The target was an S4 domain protein from Eubacteriales, or possibly one domain of it.

Target sequence, whose residues are written without a prefix: MKEVKRVFIDTDFIKLDNLLKLGGIVQTGGQAKVMIQNGEVTLNGYTCEMRNKKIKNGDKVETPNHIIEVYYK

Starting antibody Fv, with heavy (H:) and light (L:) chains each numbered sequentially: VH: EVQLVESGGGLVQPGGSLRLSCSASGFTFSKHAMHWVRQVPGKGLVWISFTSNIGSNKAYADSVRGRFIISRDNAKNTLYLEMNNLRGEDTAVYYCARKVHNLDDWGQGTLVTVSS VL: DIQLTQSPDSLAVSLGERATINCKSSQSDEDGDDDDKPLNWYQQRPGQPPRLLIHWVSNRASGVPDRFSGSGFGTDFTLTITSLQAEDVAIYYCQQGYKSIRTFGQGTKLEIK

Computed backbone of the complex, before any changes:
């Protein structure tokens, strides 16, 4: 069972690697890079390997142990 | 030196099963996503499947979904492809490939022939 | 799904001359996401496995000579080989990944004229 985390942003988007840091999934950009670029992250059900992918309001990002739901403040 | 060595190919009848292995060395296997790509002799490259570096996420081409199972054993530095309900169109050389920037490192391939 | 169409299917180029291979990506659009589709190029010499040449449109892979270059944007991409050498005889494939799918072009055979 994956822990659900809700992340609120006040911009049009957040980059995927920054989202993983902001959500506490990883501590560093390097950790985010390995996780993303090696296929451990999905965006709305599809594998996303792009660390600079723009994540927007209503997007659902899934990692091995977490689900991150993104909302506008 | 990165090395990927496929094995387990051979002749099999339609409807049969076969398990391919890809032995990896020269890098930290558990840090890299791995892929299978096949090539019918004389034809182009066709992507088949991938597994993420710890194996938590997998994807398959439509032509093999439900019949092929990708897996990995990070303790043995080995990637697998279990192929079930094989068909004539599955005849190809099967390559394993390591993800770095994309499919940077490839094995030599192993031939699978599906024939009556 | 993404479809990649290469042109030409084959070409013959004299040693030392320039070869140009094109790849056109179809646009698969359920949600209008048409950017960040990294386009890659592979070389397959006779009897050998494929070799990554170019990733992310224009970045040469390790050990690839600088006579190989990639360019493009949108749906149109180009692999250019300047000063063609005998060892460049190969089939060249473009490749693009999107969501959970990876797709190769049909290949372009390059020969010495």

All structures here were computed rather than measured, as was every verdict on whether a change strengthened, weakened or maintained binding.

## Variant 1

L:p.Gly32Thr was far inferior by the score to the starting design, which served as the first reference. L:Gly32, in CDR-L1, had made no consistent contact with the target, yet with threonine there the complex could not be modelled reliably. Glycine allows backbone conformations that threonine resists, so the loop may have been disturbed, but the contacts offered no explanation. The change was set aside.

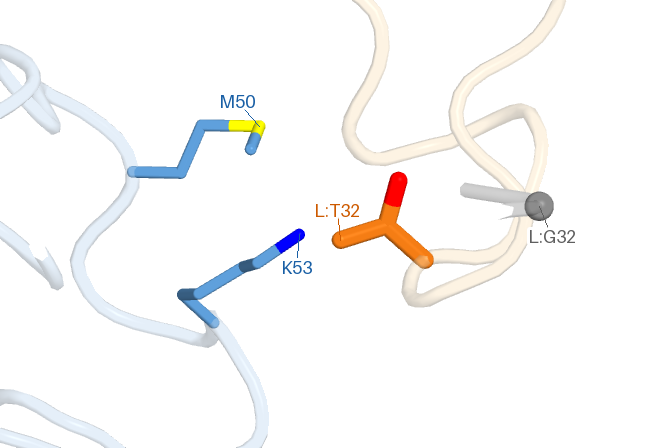
L:p.Gly32Thr is overlaid on the earlier pose near Met50 and Lys53, with the old side chain in gray, the new one in orange and target residues in blue. Dashes in these pictures mark polar contacts in a single prediction; the text follows the consensus of the predictions, so the two can differ.

## Variant 2

H:p.Ser52Asn also proved far inferior by the score. In the reference, this CDR-H2 serine lay against Gly39 and Glu40 in a target loop and hydrogen-bonded to Glu40. The asparagine variant had no trustworthy binding pose. An amide can donate hydrogen bonds too, but it is longer and bulkier than a hydroxyl, and I suspect it did not fit so close to the loop. Serine stayed.

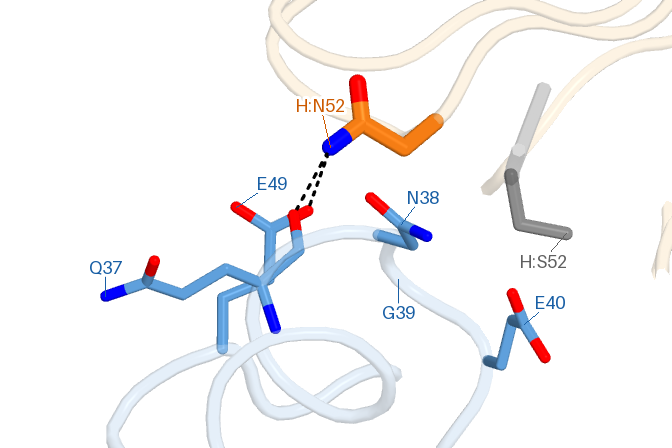
H:p.Ser52Asn is shown with Gln37, Asn38, Gly39, Glu40 and Glu49 of the target.

## Variant 3

L:p.Arg102Tyr was superior by the score and became the reference. The CDR-L3 arginine had formed a salt bridge with Glu49, and tyrosine replaced this with a hydrogen bond to the same residue. Elsewhere, H:Asn53 lost its main-chain hydrogen bond with Asn38.

Giving up a salt bridge need not be costly, since burying a charge carries a desolvation penalty and a flexible arginine must be ordered to make the contact. The more rigid tyrosine may have satisfied the carboxylate at a lower price.

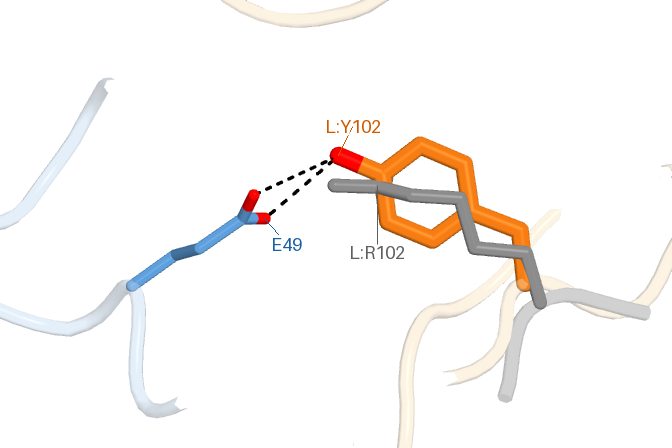
L:p.Arg102Tyr is shown beside the target's Glu49.

## Variant 4

With L:p.Lys99Arg, the design was about equivalent by the score to the reference. Lysine and arginine at this CDR-L3 position both rested against Tyr46. Each offers a long aliphatic stem and a positive tip to an aromatic ring, which probably made them interchangeable here. The reference kept its lysine.

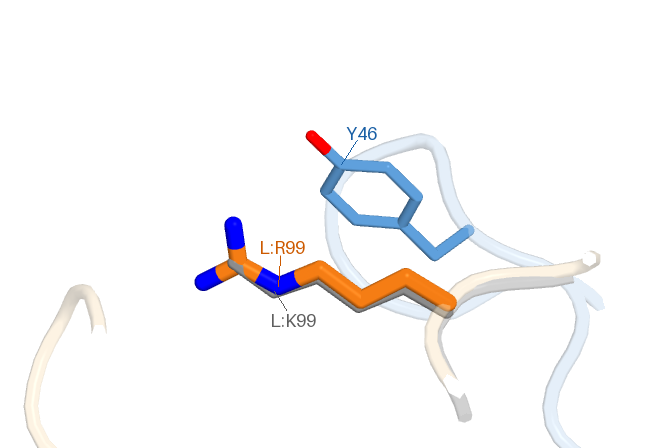
L:p.Lys99Arg is shown next to the target's Tyr46.

## Variant 5

H:p.Asn53Leu came out superior by the score and was carried forward. The CDR-H2 asparagine had sat against Asn38 and Glu40. Leucine kept that packing and made a backbone hydrogen bond to Glu40 that the reference lacked. In exchange, H:Lys31 lost its backbone hydrogen bond to Asn38, and H:Ile54 no longer packed against Glu40 or Pro64.

Polar residues still present nonpolar methylene groups, and leucine may have covered these without needing hydrogen-bond partners for its own side chain. The shifting contacts also suggested that CDR-H2 had settled a little differently.

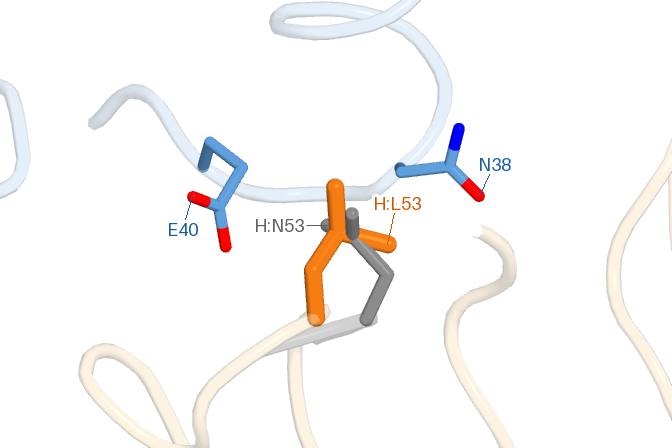
H:p.Asn53Leu is shown with Asn38 and Glu40 of the target.

## Variant 6

The pair H:p.Lys31Asp + L:p.Asp33Thr left the design essentially level by the score. In CDR-H1, H:Lys31 only grazed Asn38, and aspartate did the same despite the reversed charge. In CDR-L1, L:Asp33 had no persistent partner, whereas threonine lay against Lys54. Both positions seemed peripheral in this reference, although opposing effects could have cancelled. Neither change was kept.

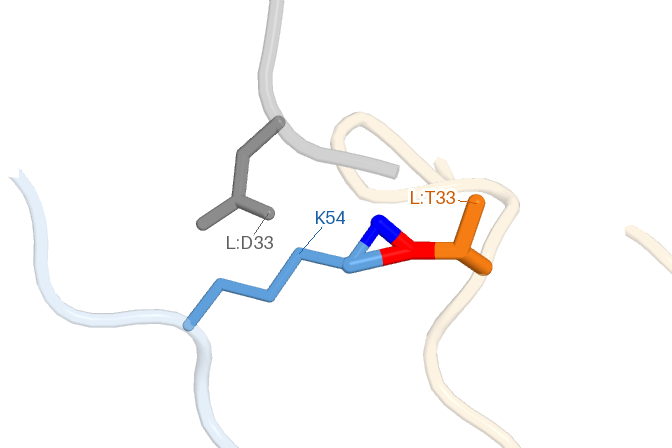
L:p.Asp33Thr is shown near the target's Lys54, with the old binder overlaid on the new pose.

## Variant 7

L:p.Gly32Thr, now made on a reference carrying L:Tyr102 and H:Leu53, was roughly equivalent by the score. Neither glycine nor threonine engaged the target consistently, though nearby L:Asp34 came to lie against Lys53. The same change had fared very badly in the starting design, so its effect evidently depended on the background. Perhaps the revised interface held the pose well enough to absorb a change in CDR-L1. The reference stood.

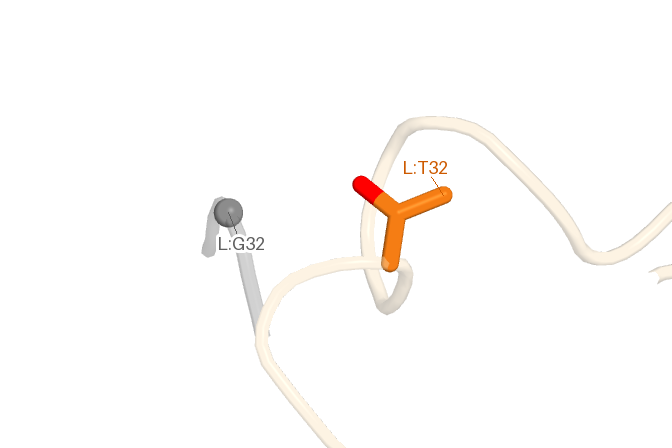
L:p.Gly32Thr is shown with the old binder overlaid on the new pose and no target residue near enough to draw.

## Variant 8

L:p.Asp33Leu made no appreciable difference by the score and was not adopted. The aspartate had lacked a regular contact, and leucine merely brushed Lys54. Like threonine before it, leucine removed a negative charge without evident cost. The position was probably too exposed in this pose for a hydrophobic side chain to bury much surface.

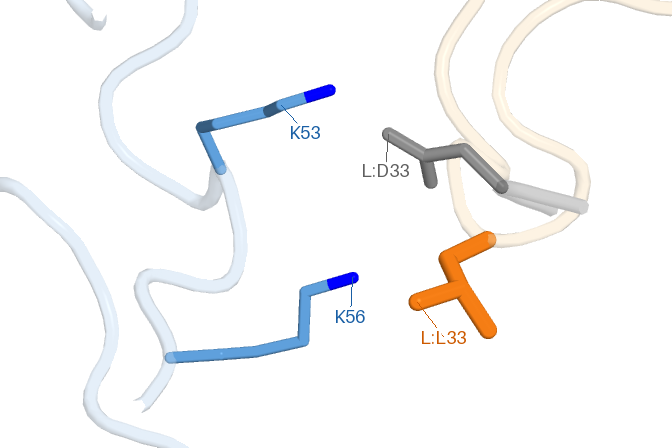
L:p.Asp33Leu is shown with Lys53 and Lys56 of the target.

## Variant 9

Combining H:p.Ser52Leu + H:p.Ser56Val gave a variant far inferior by the score. In the reference, H:Ser52 hydrogen-bonded to Glu40, while H:Ser56 made only glancing contact with Glu40 and Pro64. With both CDR-H2 hydroxyls replaced by larger nonpolar groups, no dependable pose emerged. The earlier asparagine result made H:Ser52 the likelier source of trouble, but the two changes were not separated, and both were dropped.

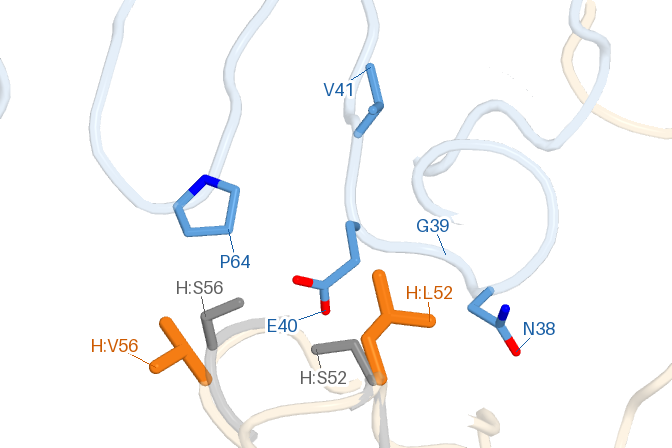
H:p.Ser52Leu + H:p.Ser56Val is overlaid on the earlier pose beside the target's Asn38, Gly39, Glu40, Val41 and Pro64.

## Variant 10

H:p.Ser52Val + H:p.Leu53Tyr was likewise far inferior by the score, and the binder could not be placed with confidence. The reference had engaged Glu40 through both the H:Ser52 hydrogen bond and a backbone hydrogen bond at H:Leu53, whose side chain covered Asn38 and Glu40. Valine has no hydroxyl and branches close to the backbone, while tyrosine needs more room than leucine. Either could have upset the fit, so this did not rule out tyrosine alone. The reference was unchanged.

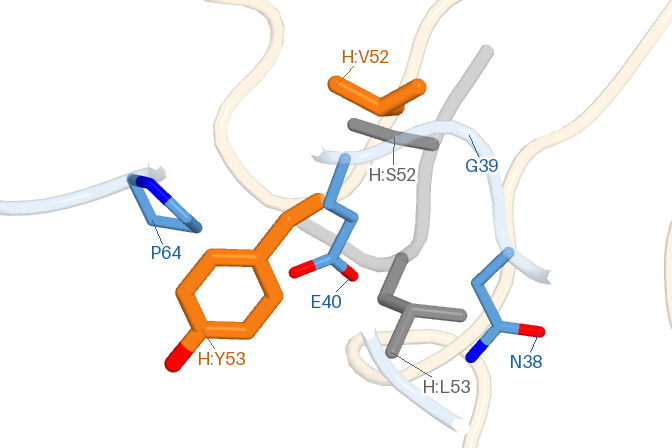
H:p.Ser52Val + H:p.Leu53Tyr is shown with the target's Asn38, Gly39, Glu40 and Pro64.

## Variant 11

H:p.Leu53Asp was inferior by the score, so leucine remained. Aspartate still lay against Asn38 and Glu40, but the backbone hydrogen bond to Glu40 gave way to a main-chain bond with Asn38. H:Lys31 regained its backbone hydrogen bond to Asn38, and H:Ser52 settled against Gly39.

The new carboxylate, however, sat close to that of Glu40, and repulsion plausibly outweighed those gains. This fitted the order at the position, with nonpolar leucine ahead of both neutral asparagine and acidic aspartate.

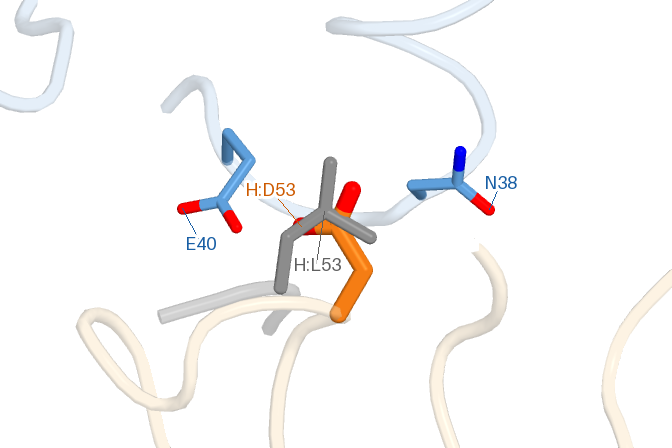
H:p.Leu53Asp is shown alongside Asn38 and Glu40 of the target.

## Variant 12

By the score, H:p.Lys99Ile + L:p.Tyr102Phe was far inferior to the reference and was discarded. H:Lys99, in CDR-H3, had hydrogen-bonded to the backbone of Gln37 and formed a salt bridge with Glu49. L:Tyr102 had both hydrogen-bonded to Glu49 and packed against it. The variant removed the amine and the hydroxyl together and yielded no reliable complex. Leaving Glu49 without these polar partners was a likely cause, though the blame could not be divided between the changes.

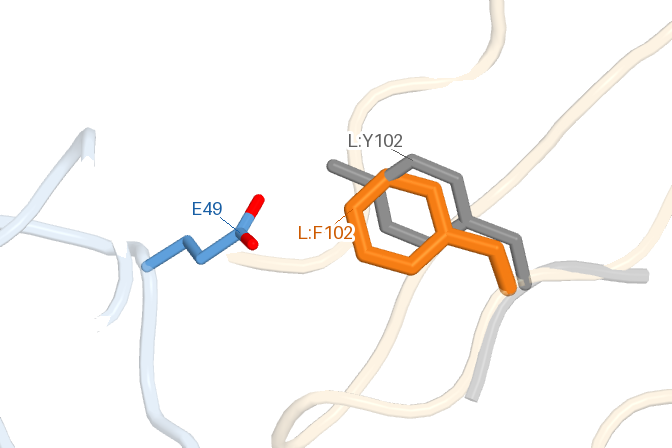
L:p.Tyr102Phe is overlaid on the earlier pose next to the target's Glu49.

## Variant 13

H:p.His32Asp + H:p.Ser52Tyr turned out far inferior by the score. H:His32, in CDR-H1, had only skimmed Asn38, whereas H:Ser52 hydrogen-bonded to Glu40. Again the modelling found no convincing pose. Tyrosine retains a hydroxyl but holds it at the far end of a large ring, where it could hardly stand in for serine's. Every replacement of H:Ser52 had been larger and had belonged to a much poorer variant, although the new aspartate may also have contributed here. Neither change went forward.

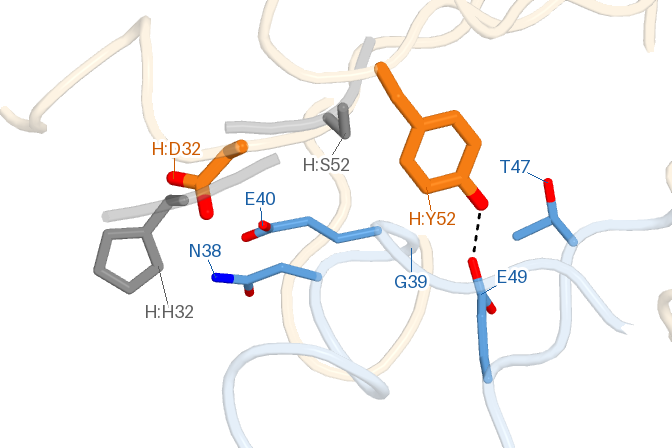
H:p.His32Asp + H:p.Ser52Tyr is shown with the target's Asn38, Gly39, Glu40, Thr47 and Glu49.

## Variant 14

H:p.Asn102Gly + L:p.Gly32Thr was superior by the score, and both changes entered the reference. The CDR-H3 position made no sustained target contact as either asparagine or glycine. L:Thr32, unlike the glycine it replaced, packed against Met50. L:Pro38 also closed on Met50, and L:Trp56 gained contact with Glu49.

Threonine's methyl group suits a methionine surface, but that change alone had been neutral on the same reference. The gain therefore seemed to need H:Gly102, by itself or in combination. Removing a side chain from CDR-H3 may have let the light chain settle closer around Met50, but the glycine change was never tested separately.

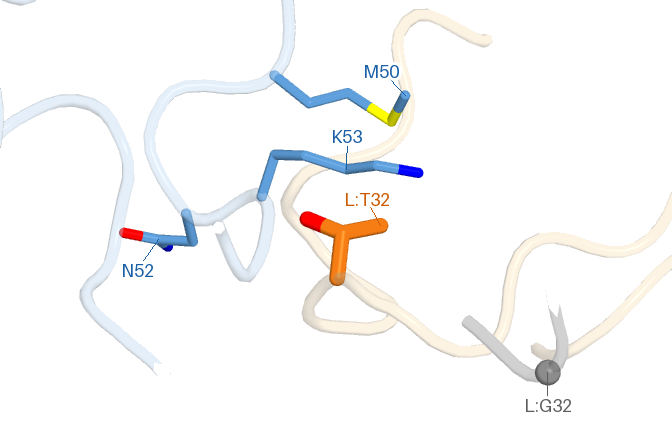
L:p.Gly32Thr is shown with the target's Met50, Asn52 and Lys53, with the old binder overlaid on the new pose.

## Variant 15

H:p.Lys99His was far inferior by the score, and lysine was retained. Histidine preserved the hydrogen bond to the Gln37 backbone but not the salt bridge with Glu49. H:Ala33 also lost its backbone hydrogen bond and packing with Asn38, and L:Pro38 left Met50, although L:Tyr98 gained contact there.

Histidine is shorter than lysine and mostly uncharged at neutral pH. Together with the earlier isoleucine variant, this suggested that the position needed both reach and positive charge to link Gln37 with Glu49.

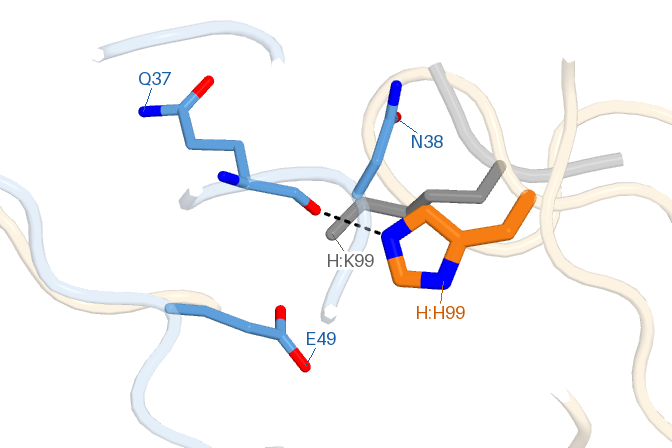
H:p.Lys99His is shown with Gln37, Asn38 and Glu49 of the target.

## Variant 16

L:p.Ser100Leu ended up far inferior by the score and was not kept. This CDR-L3 serine had been closely paired with Thr47, through main-chain hydrogen bonding and further bonds to the threonine's backbone and side chain. Leucine lost all of these and lay against Tyr46 instead, while L:Asp29 picked up contact with Met50. The loss of even the main-chain pairing suggested that the bulkier residue had displaced the loop, and the new packing apparently could not compensate.

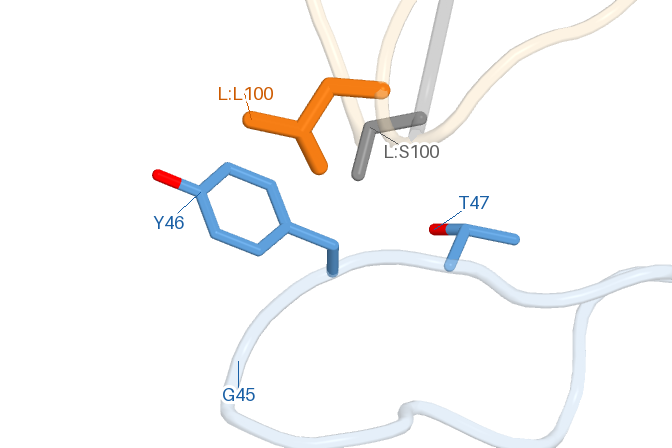
L:p.Ser100Leu is shown with Gly45, Tyr46 and Thr47 of the target.

## The final design and the target's preferences

The best design was variant 14, carrying H:p.Asn53Leu + H:p.Asn102Gly + L:p.Gly32Thr + L:p.Arg102Tyr. It was far superior by the score to the starting design, and its interface was predicted with confidence.

Final sequence: VH: EVQLVESGGGLVQPGGSLRLSCSASGFTFSKHAMHWVRQVPGKGLVWISFTSLIGSNKAYADSVRGRFIISRDNAKNTLYLEMNNLRGEDTAVYYCARKVHGLDDWGQGTLVTVSS VL: DIQLTQSPDSLAVSLGERATINCKSSQSDEDTDDDDKPLNWYQQRPGQPPRLLIHWVSNRASGVPDRFSGSGFGTDFTLTITSLQAEDVAIYYCQQGYKSIYTFGQGTKLEIK

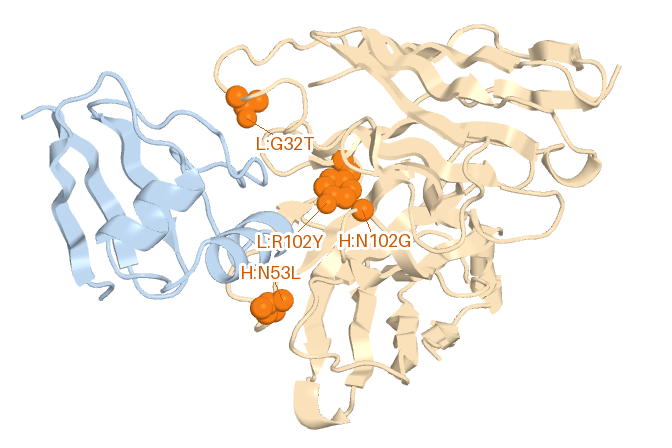
The whole final complex is shown with the target in pale blue, the binder in pale orange and side chains that differ from the start as orange spheres.

Along the target's Gln37 to Glu40 stretch, the predictions favored small hydroxyl-bearing H:Ser52 to hydrogen-bond with Glu40, and nonpolar H:Leu53 to cover Asn38 and Glu40. H:Ala33, H:Phe50 and H:Asn57 supported this patch but were never varied. At Glu49, the preferred pairing was long, positive H:Lys99, which also reached the Gln37 backbone, with the neutral hydrogen-bonding ring of L:Tyr102. Thr47 was best served by the small, polar L:Ser100, while Tyr46 accepted either lysine or arginine from the neighboring CDR-L3 position.

Met50 was enclosed by L:Thr32, L:Asp36, L:Pro38 and L:Trp56, with the threonine favored only alongside H:Gly102. The acidic CDR-L1 complemented the basic surface nearby, with modelled salt bridges from L:Asp29 to Lys53, L:Asp31 to Lys56 and L:Asp33 to Lys15. Their worth was less certain, since only L:Asp33 was varied, and it was replaceable in an earlier reference.

The predictions argued against enlarging H:Ser52 or L:Ser100, placing an acid beside Glu40, and removing the charge of H:Lys99. For predicted binding, they favored keeping those close polar contacts intact and adding nonpolar packing around them.